A nanobody against a RelE/StbE family toxin

The starting design is a nanobody (VHH) that sits against a mostly helical face of its target, an addiction module toxin of the RelE/StbE family. All structures and binding effects described here are computed, and none is measured.

Target sequence: MSYYNVEMTEKAKKQLLKMDSRTQIFILNYLKNTIEKLENPRSQGKLLRGKYKGSWRYRVGNYRLLATINDKKVLIYVFEIGHRREVYR

Starting nanobody: EVQLVESGGGLVQPGGSLTLSCAASGSVKSLFFAAWYRQAPGKKRELVAGITEDDGADYMDSVKGRFTISRDNAKNSVYLQMNSLRAEDTAVYYCAASDPRKPASFYWGQGTLVTVSS

The two are predicted to dock like this:
């Protein structure tokens, strides 16, 4: 069984840096100790439709993480991090 | 390539203190995120304390007020000051850190054993 490494785009990193320190630590720990330990990277989250068709969404607390899953590179590439409240607007 | 080297573990009596140190070397110039994790026998590895690029810190509830994470950017080092130690703090402590260029990619130390016993 292969565990996928998680990486982050510069956009996602900038989004993370705008959050308070507790949230940054919370999200990074989730990526490292939950997502990277999944035997199947698609066992959590949902496949997206519409604008981000083909991408994957994970949720942690009040945040969503949008990623592409690259099976050839064994890589989960987070390209967007957002607060779920932003969706309600 | 980045190496993390931990030190400062040992045997200490309840109520005592220890300082754990973690030095980063190799290609990293600074740390984006650094943390201490611990794993007791038969238990899952857990986050003890984390510190961000701007020195913001957070702690697990059971160590708040007793443990302090800090760093020294000039020495590329991270510290965990542990005071008022208890038997339940007995564990192997691991340093973890990330390069600002790859914030989701953690490097791990080999661990240092802390035993709290009378």
């Amino acid at each position: 069984m292969s565990y996928y490494n998680v990486e982050m785009t510069e956009k996602a990193k900038k989004q993370l840096l705008k959050m308070d320190s507790r949230t940054q630590i919370f999200i990074l720990n989730y990526l490292k100790n939950t997502i990277e330990k999944l035997e199947n990277p698609r066992s959590q989250g949902k496949l997206l439709r519409g604008k981000y068709k083909g991408s994957w969404r994970y949720r942690v607390g009040n945040y969503r993480l949008l990623a592409t899953i690259n099976d050839k590179k064994v890589l989960i590439y987070v390209f967007e991090i957002g607060h779920r409240r932003e969706v309600y607007r | 390539e980045v190496q993390l080297v931990e030190s400062g573990g040992g045997l200490v009596q309840p109520g005592g203190s220890l300082t754990l140190s973690c030095a980063a070397s190799g290609s990293v110039k600074s740390l984006f995120f650094a943390a201490w994790y611990r794993q007791a026998p038969g238990k899952k590895r857990e986050l003890v304390a984390g510190i961000t690029e701007d020195d913001g810190a957070d702690y697990m509830d059971s160590v708040k007020g007793r443990f302090t994470i800090s760093r020294d950017n000039a020495k590329n080092s991270v510290y965990l000051q542990m005071n008022s130690l208890r038997a339940e703090d007995t564990a192997v402590y691991y340093c973890a850190a990330s390069d600002p260029r790859k914030p989701a990619s953690f490097y791990w130390g080999q661990g240092t054993l802390v035993t709290v016993s009378s």

Residues are numbered sequentially along each chain, without an antibody numbering scheme. In the binder's CDR1, Phe32 rests on target Leu17, and Phe33 on target Ile25 and Leu28. In CDR2, Thr52 hydrogen-bonds to target Ser21, and Asp58 forms a salt bridge with target Arg22. CDR3 places Pro100 and Pro103 at target Lys13, Ala104 against the target's strand residues Val6 and Met8, and Phe106 against its Leu28 and Lys32. Framework residues Tyr37, Arg45 and Leu47 meet the target around Asn29 and Asn33. Each mutant is compared with its parent, the best design up to that point, and all mutations are in the binder.

The first mutant combines p.Phe33Trp, p.Gly50Pro and p.Thr52Arg, and is predicted to bind far worse. In the parent, Phe33 covers target Ile25 and Leu28, Gly50 grazes Ile25, and Thr52 lies against Ser21, Gln24 and Ile25. The mutant cannot be placed reliably on the target. Larger side chains may crowd the helix, or proline may distort the CDR2 backbone, but these effects cannot be separated.

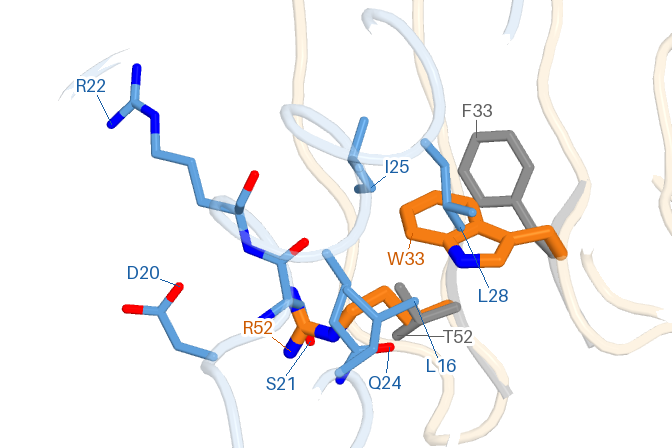
Mutations p.Thr52Arg and p.Phe33Trp are overlaid on the parent's pose near target Ser21, Gln24, Ile25 and Leu28, with old side chains gray, new ones orange and target residues blue. In every panel, a dashed line is a polar contact in that particular model; only those that persist from model to model count as bonds in the text.

The CDR2 mutation p.Asp54Glu gives a large predicted loss. Asp54 only brushes target Ser21, and no dependable bound structure emerges with glutamate. The charge is unchanged and the side chain grows by just a methylene group, so the contacts leave a loss of this size unexplained.

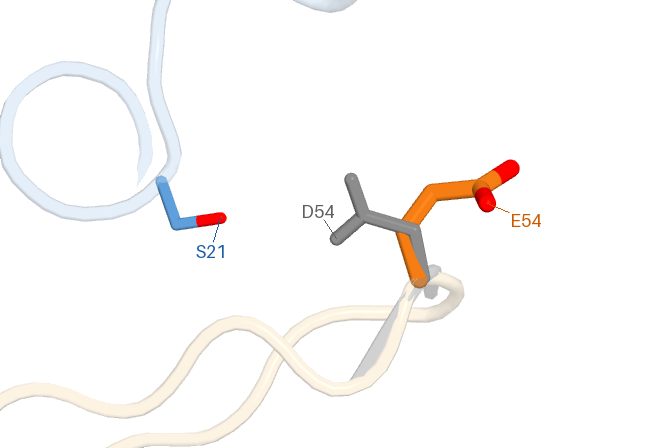
Mutation p.Asp54Glu is laid onto the parent's pose beside target Ser21.

With p.Lys102Asn in CDR3, predicted binding is essentially unchanged. Lysine and asparagine alike make only glancing contact with target Glu7. Although lysine and glutamate carry opposite charges, their proximity appears to contribute little here, and the parent is retained.

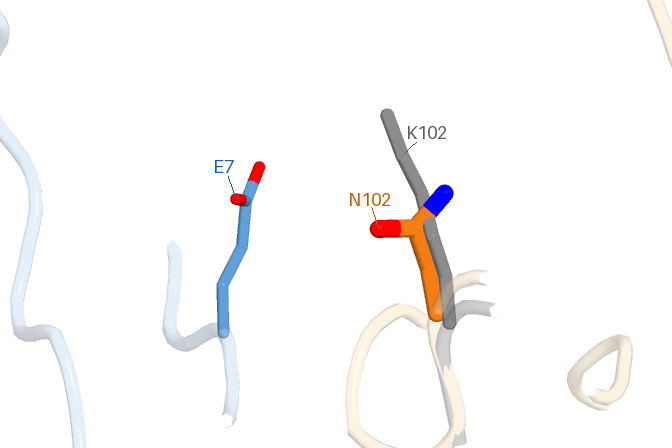
Mutation p.Lys102Asn is shown with target Glu7.

Farther along CDR3, the p.Phe106Gln mutant is predicted to bind much worse. The parent's ring lies against target Leu28 and Lys32, whereas the mutant has no well-defined placement. This nonpolar contact may be an important support for CDR3 as the loop stands in the starting design.

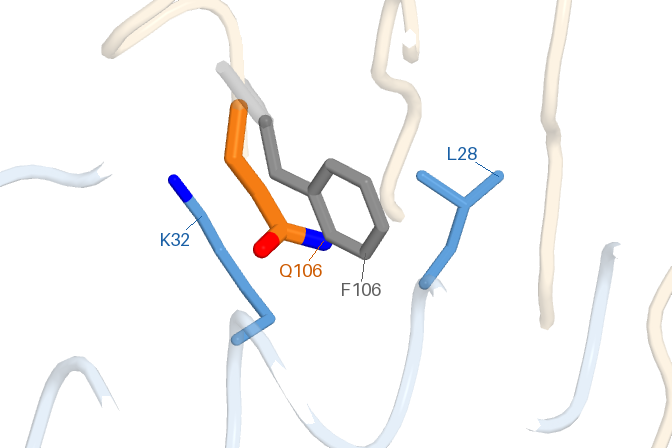
Mutation p.Phe106Gln is superimposed on the parent's pose with target Leu28 and Lys32.

Combining p.Gly50Phe, p.Ile51Gly and p.Pro100Glu produces a large predicted loss. The parent's Gly50 and Ile51 hardly reach target Ile25, while Pro100 has a backbone hydrogen bond with target Lys13. The mutant's position is too uncertain to assign new contacts. Adding a ring and removing its neighbor's side chain could disturb the base of CDR2, though no single mutation can be blamed.

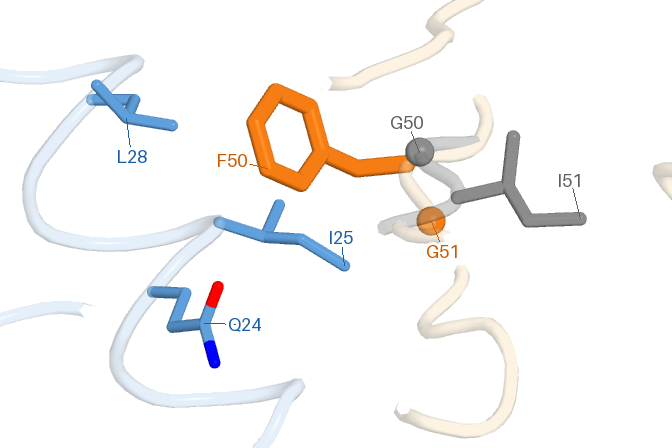
Mutations p.Gly50Phe and p.Ile51Gly are overlaid on the parent's pose near target Gln24, Ile25 and Leu28.

A mutant carrying p.Phe32Asp, p.Ala104Leu and p.Phe106Tyr is predicted to bind far worse. The mutations alter the parent's contacts with target Leu17, with Val6 and Met8, and with Leu28 and Lys32, respectively, and no reliable complex results. A carboxylate facing the nonpolar Leu17 is a plausible cost, but the combination does not reveal what each mutation does alone.

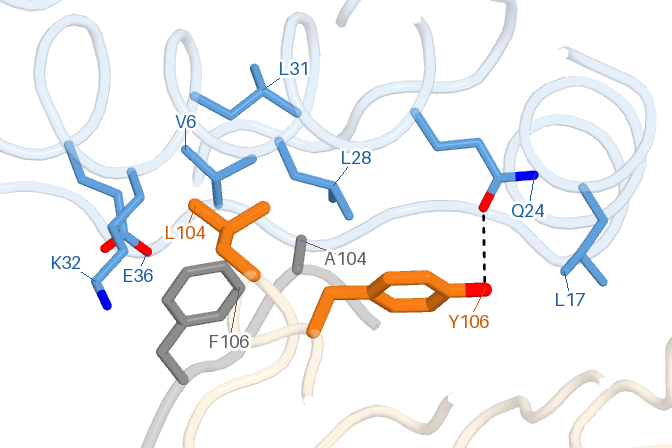
Mutations p.Ala104Leu and p.Phe106Tyr appear with target residues including Val6, Leu28, Leu31 and Lys32.

On its own, p.Ala104Leu gives a predicted gain. Leucine keeps alanine's contacts with target Val6 and Met8 and the backbone hydrogen bond with Lys32, and extends to Glu7, Leu28 and Leu31. The binder's Pro103 also settles against target Met8. The longer side chain seems to fill a largely hydrophobic space between strand and helix that a methyl group cannot span. The preceding loss therefore probably involves the accompanying mutations. This mutant becomes the parent.

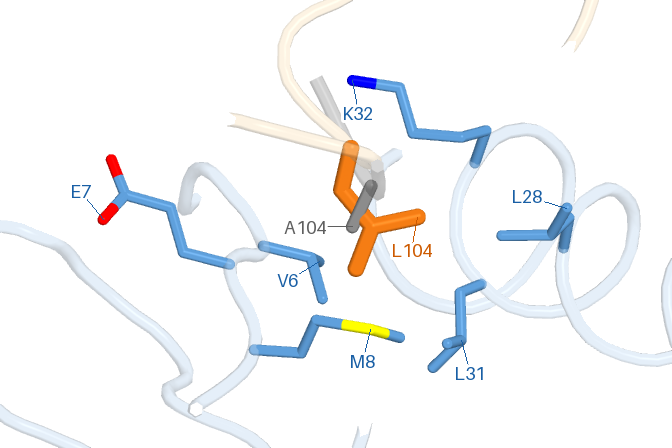
Mutation p.Ala104Leu is shown among target Val6, Glu7, Met8, Leu28, Leu31 and Lys32.

The CDR2 mutation p.Glu53Phe leaves predicted binding about level. Glutamate scarcely meets target Leu17, whereas phenylalanine rests against it, and the binder's Phe32 gains contact with target Leu16. Added nonpolar contact evidently does not guarantee a predicted gain, and the mutation is not carried forward.

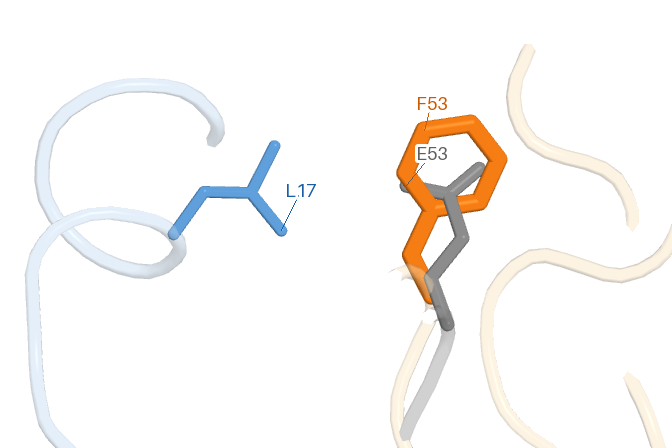
Mutation p.Glu53Phe is shown beside target Leu17.

In CDR1, p.Phe32Met brings a large predicted loss. In the current parent, Phe32 touches target Lys13, Leu17 and Leu28, but with methionine the binder has no trustworthy placement. Both side chains are hydrophobic, which suggests that this site depends on the shape and rigidity of the ring as well as its nonpolar character.

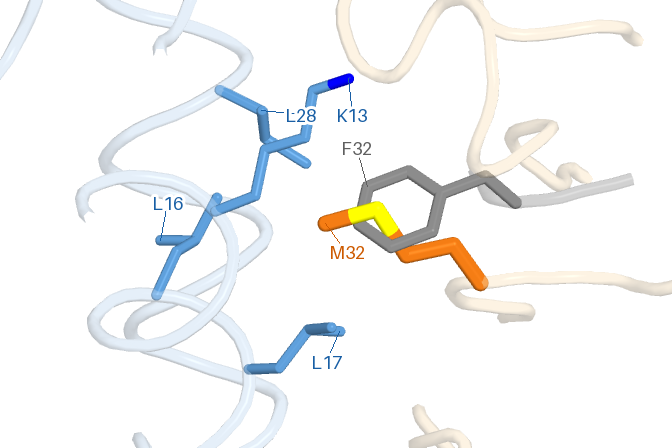
Mutation p.Phe32Met is shown with target Lys13, Leu16, Leu17 and Leu28.

The CDR3 mutant with p.Pro100Glu, p.Arg101Glu and p.Pro103Leu is predicted to bind better. Glu100 preserves the backbone hydrogen bond with target Lys13, and position 101 trades a faint contact with target Glu10 for one with Lys13. Leu103 keeps proline's contacts with target Met8 and Lys13 and adds Leu17, while the binder's Phe32 no longer packs against Lys13. Wider hydrophobic coverage, a more negative loop near a lysine, and a backbone freed from proline could each contribute. All three mutations pass into the new parent, with their shares unresolved.

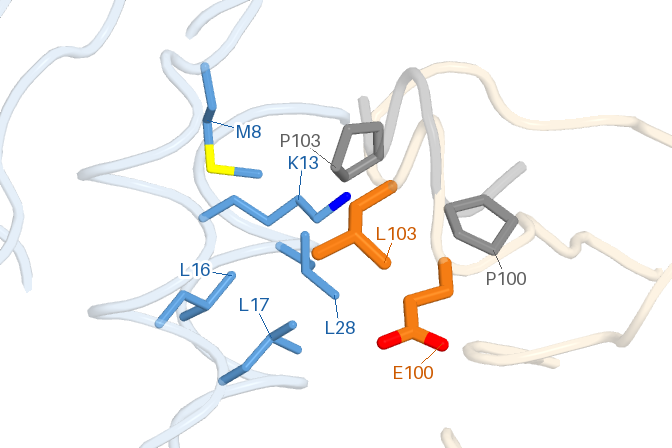
Mutations p.Pro103Leu and p.Pro100Glu appear with target Met8, Lys13, Leu16, Leu17 and Leu28.

Together, p.Leu104Ile, p.Ser105Gln and p.Phe106Asp make no appreciable difference to predicted binding. Ile104 retains target Val6, Met8 and Leu31 but gives up Glu7, Leu28 and the backbone hydrogen bond with Lys32. Gln105 packs against that lysine and forms a backbone hydrogen bond with it, where serine made little contact. Asp106 replaces the ring's packing on target Lys32 with a salt bridge, though it lies near the like-charged Glu36. Elsewhere, binder Trp108 reaches target Lys32, and binder Glu100 loses its bond with target Lys13. These changes may offset one another, which would explain why Phe106 is dispensable in this setting. The parent stays.

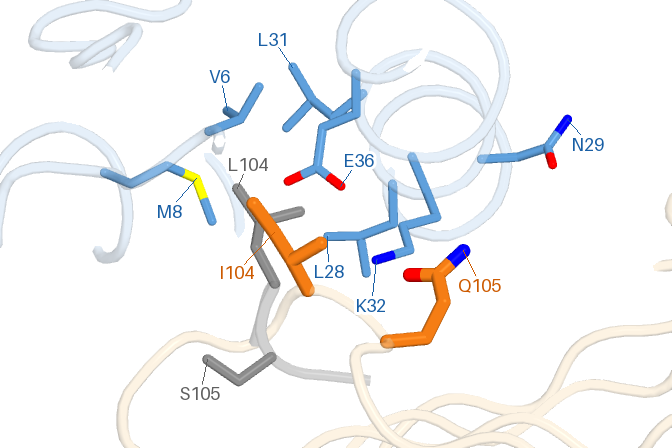
Mutations p.Leu104Ile and p.Ser105Gln are shown with target residues including Val6, Met8, Leu28, Leu31 and Lys32.

The p.Gly56Leu mutant is predicted to bind much worse. This CDR2 glycine lightly touches target Ser21 and Ile25, and leucine packs against Ser21. The contacts do not account for the loss. One possibility is that the turn needs a backbone conformation that glycine adopts more readily.

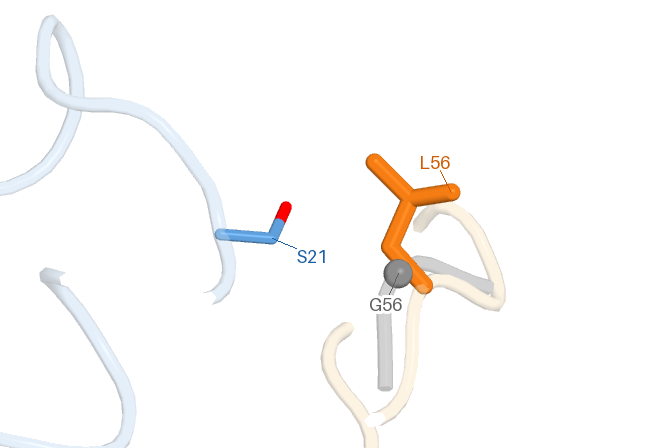
Mutation p.Gly56Leu is shown next to target Ser21.

From p.Phe32Tyr comes a predicted gain. Tyrosine keeps the ring against target Leu17 and adds both packing and a hydrogen bond with target Gln24. The binder's Glu100 also comes to rest on Leu17. Unlike methionine, tyrosine preserves the aromatic shape, and its hydroxyl seems well suited to a site where a hydrophobic patch borders an amide. Tyr32 joins the parent.

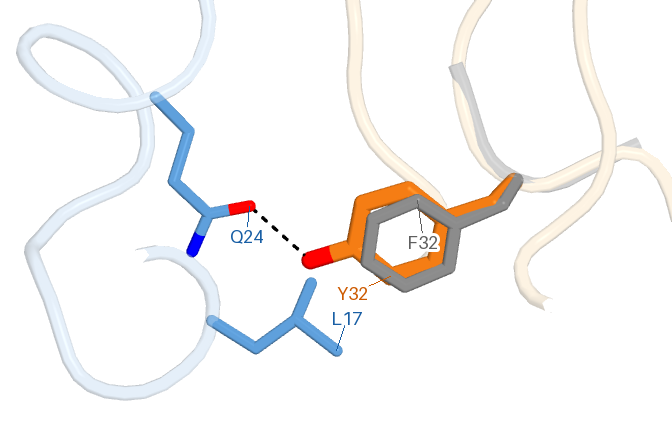
Mutation p.Phe32Tyr is shown with target Leu17 and Gln24.

The combination of p.Val28Ile, p.Phe33Leu and p.Thr52Leu is predicted to bind about as well as the parent. Binder position 28 has no persistent target contact before or after. Leu33 holds target Leu28 but loses Ile25, while Leu52 keeps packing on Ser21 and Ile25, adds Gln24, and forfeits the hydrogen bond to Ser21. The hydrogen bond that binder Asp54 makes to Ser21 in this parent also disappears, as does the contact of binder Leu104 with target Glu7. New packing may compensate, but none of the mutations is kept.

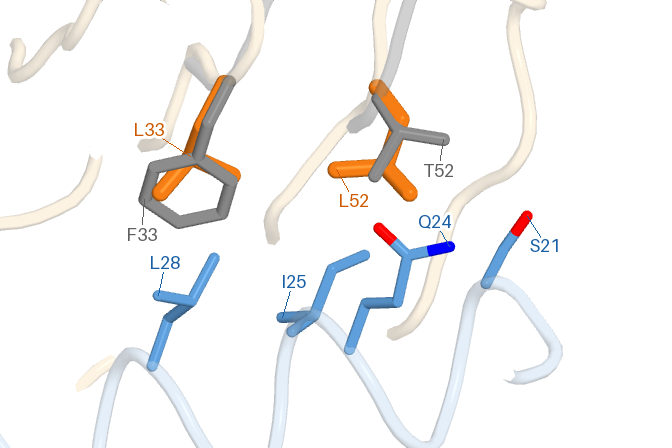
Mutations p.Thr52Leu and p.Phe33Leu appear with target Ser21, Gln24, Ile25 and Leu28.

When p.Val28Leu accompanies p.Phe33Leu and p.Thr52Leu, the predicted effect is again neutral. Binder residue 28 still makes no lasting contact, and Leu33 and Leu52 behave as in the previous mutant. Binder Tyr32 gains target Leu28, while binder Asp54 and Glu100 lose their respective interactions with target Ser21 and Leu17. The choice of aliphatic side chain at binder position 28 seems to matter little.

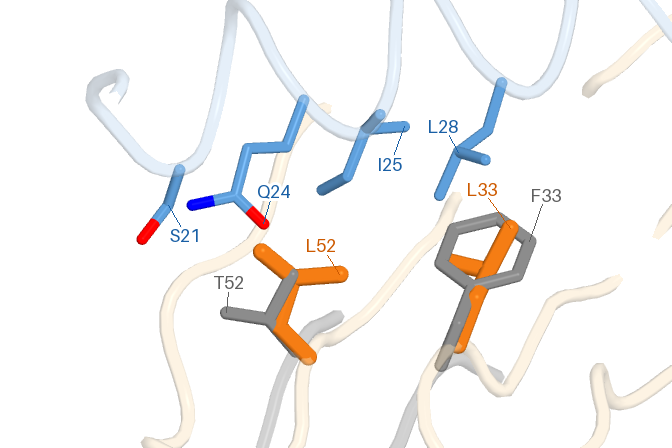
Target Ser21, Gln24, Ile25 and Leu28 are drawn around p.Thr52Leu and p.Phe33Leu.

Taken alone, p.Thr52Leu yields neither a predicted gain nor a loss. Leucine again adds packing on target Gln24, and the hydrogen bonds from binder positions 52 and 54 to target Ser21 are lost. Those bonds thus appear replaceable, at least when a nonpolar side chain covers the same stretch of helix. The parent keeps Thr52.

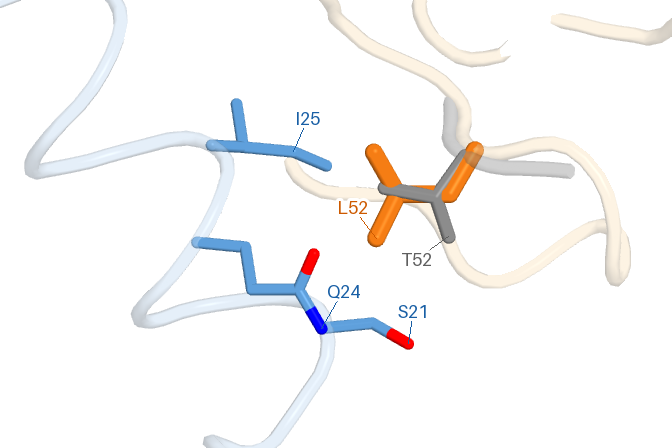
Mutation p.Thr52Leu is shown with target Ser21, Gln24 and Ile25.

With p.Glu100Leu, predicted binding stays about the same. Either residue packs against target Leu17 and has a backbone hydrogen bond with target Lys13. A negative charge here therefore seems unnecessary, and is unlikely to be the main source of the earlier predicted gain in CDR3. Glu100 remains.

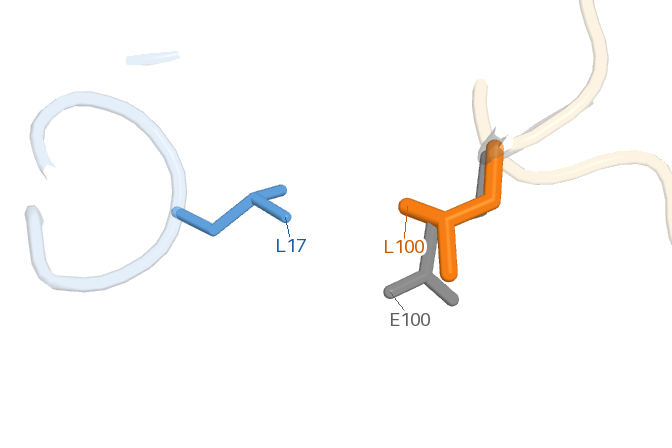
Mutation p.Glu100Leu is shown beside target Leu17.

The mutant bearing p.Tyr32Trp, p.Thr52Val and p.Leu104Asp shows a large predicted loss. In the parent, Tyr32 and Thr52 hydrogen-bond to target Gln24 and Ser21, respectively, and Leu104 lies among target Val6, Met8, Leu28 and Leu31. No convincing bound arrangement is found for the mutant. Burying aspartate among those nonpolar residues is likely to be costly, although the bulkier tryptophan or the valine may also contribute.

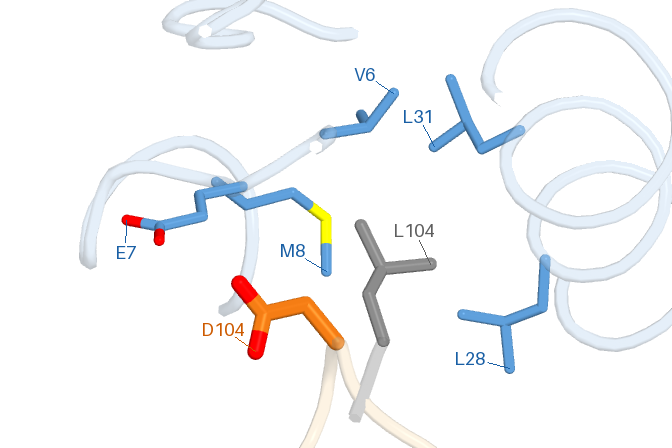
Mutation p.Leu104Asp is laid onto the parent's pose among target Val6, Glu7, Met8, Leu28 and Leu31.

The best design overall carries p.Phe32Tyr, p.Pro100Glu, p.Arg101Glu, p.Pro103Leu and p.Ala104Leu. It is predicted to bind far better than the starting nanobody, and its interface is modelled with confidence.

Final nanobody: EVQLVESGGGLVQPGGSLTLSCAASGSVKSLYFAAWYRQAPGKKRELVAGITEDDGADYMDSVKGRFTISRDNAKNSVYLQMNSLRAEDTAVYYCAASDEEKLLSFYWGQGTLVTVSS

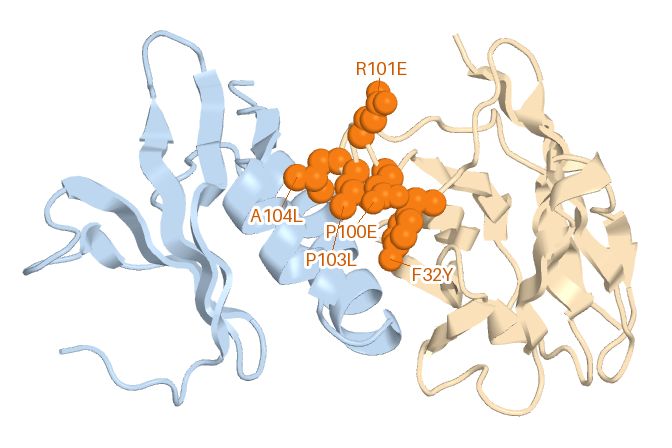
The whole final complex shows the target in pale blue and the binder in pale orange, with side chains that differ from the start as orange spheres.

Against this target, the predictions favor a binder that covers the hydrophobic surface running from the strand at Val6 and Met8 to the helical Leu17, Ile25, Leu28 and Leu31. The clearest preferences are for leucine at binder position 104, between strand and helix, and a six-membered aromatic ring at 32, preferably tyrosine, which also bonds to target Gln24. Binder Leu103 extends the coverage and is favored as part of a set with Glu100 and Glu101. Position 100 accepts glutamate or leucine, position 52 threonine or leucine, and position 33 phenylalanine or, alongside Leu52, leucine. The binder's Tyr37, Arg45, Leu47 and Asp58 contact the target in both the starting and final designs, but their contributions are untested.

The predictions argue against methionine at binder position 32, glutamate at 54 and leucine at 56. They favor keeping Phe106 unless neighboring changes supply other contacts with target Lys32. Aspartate at 32 or 104 and replacements of Gly50 are also best avoided, though that evidence comes only from combined mutations.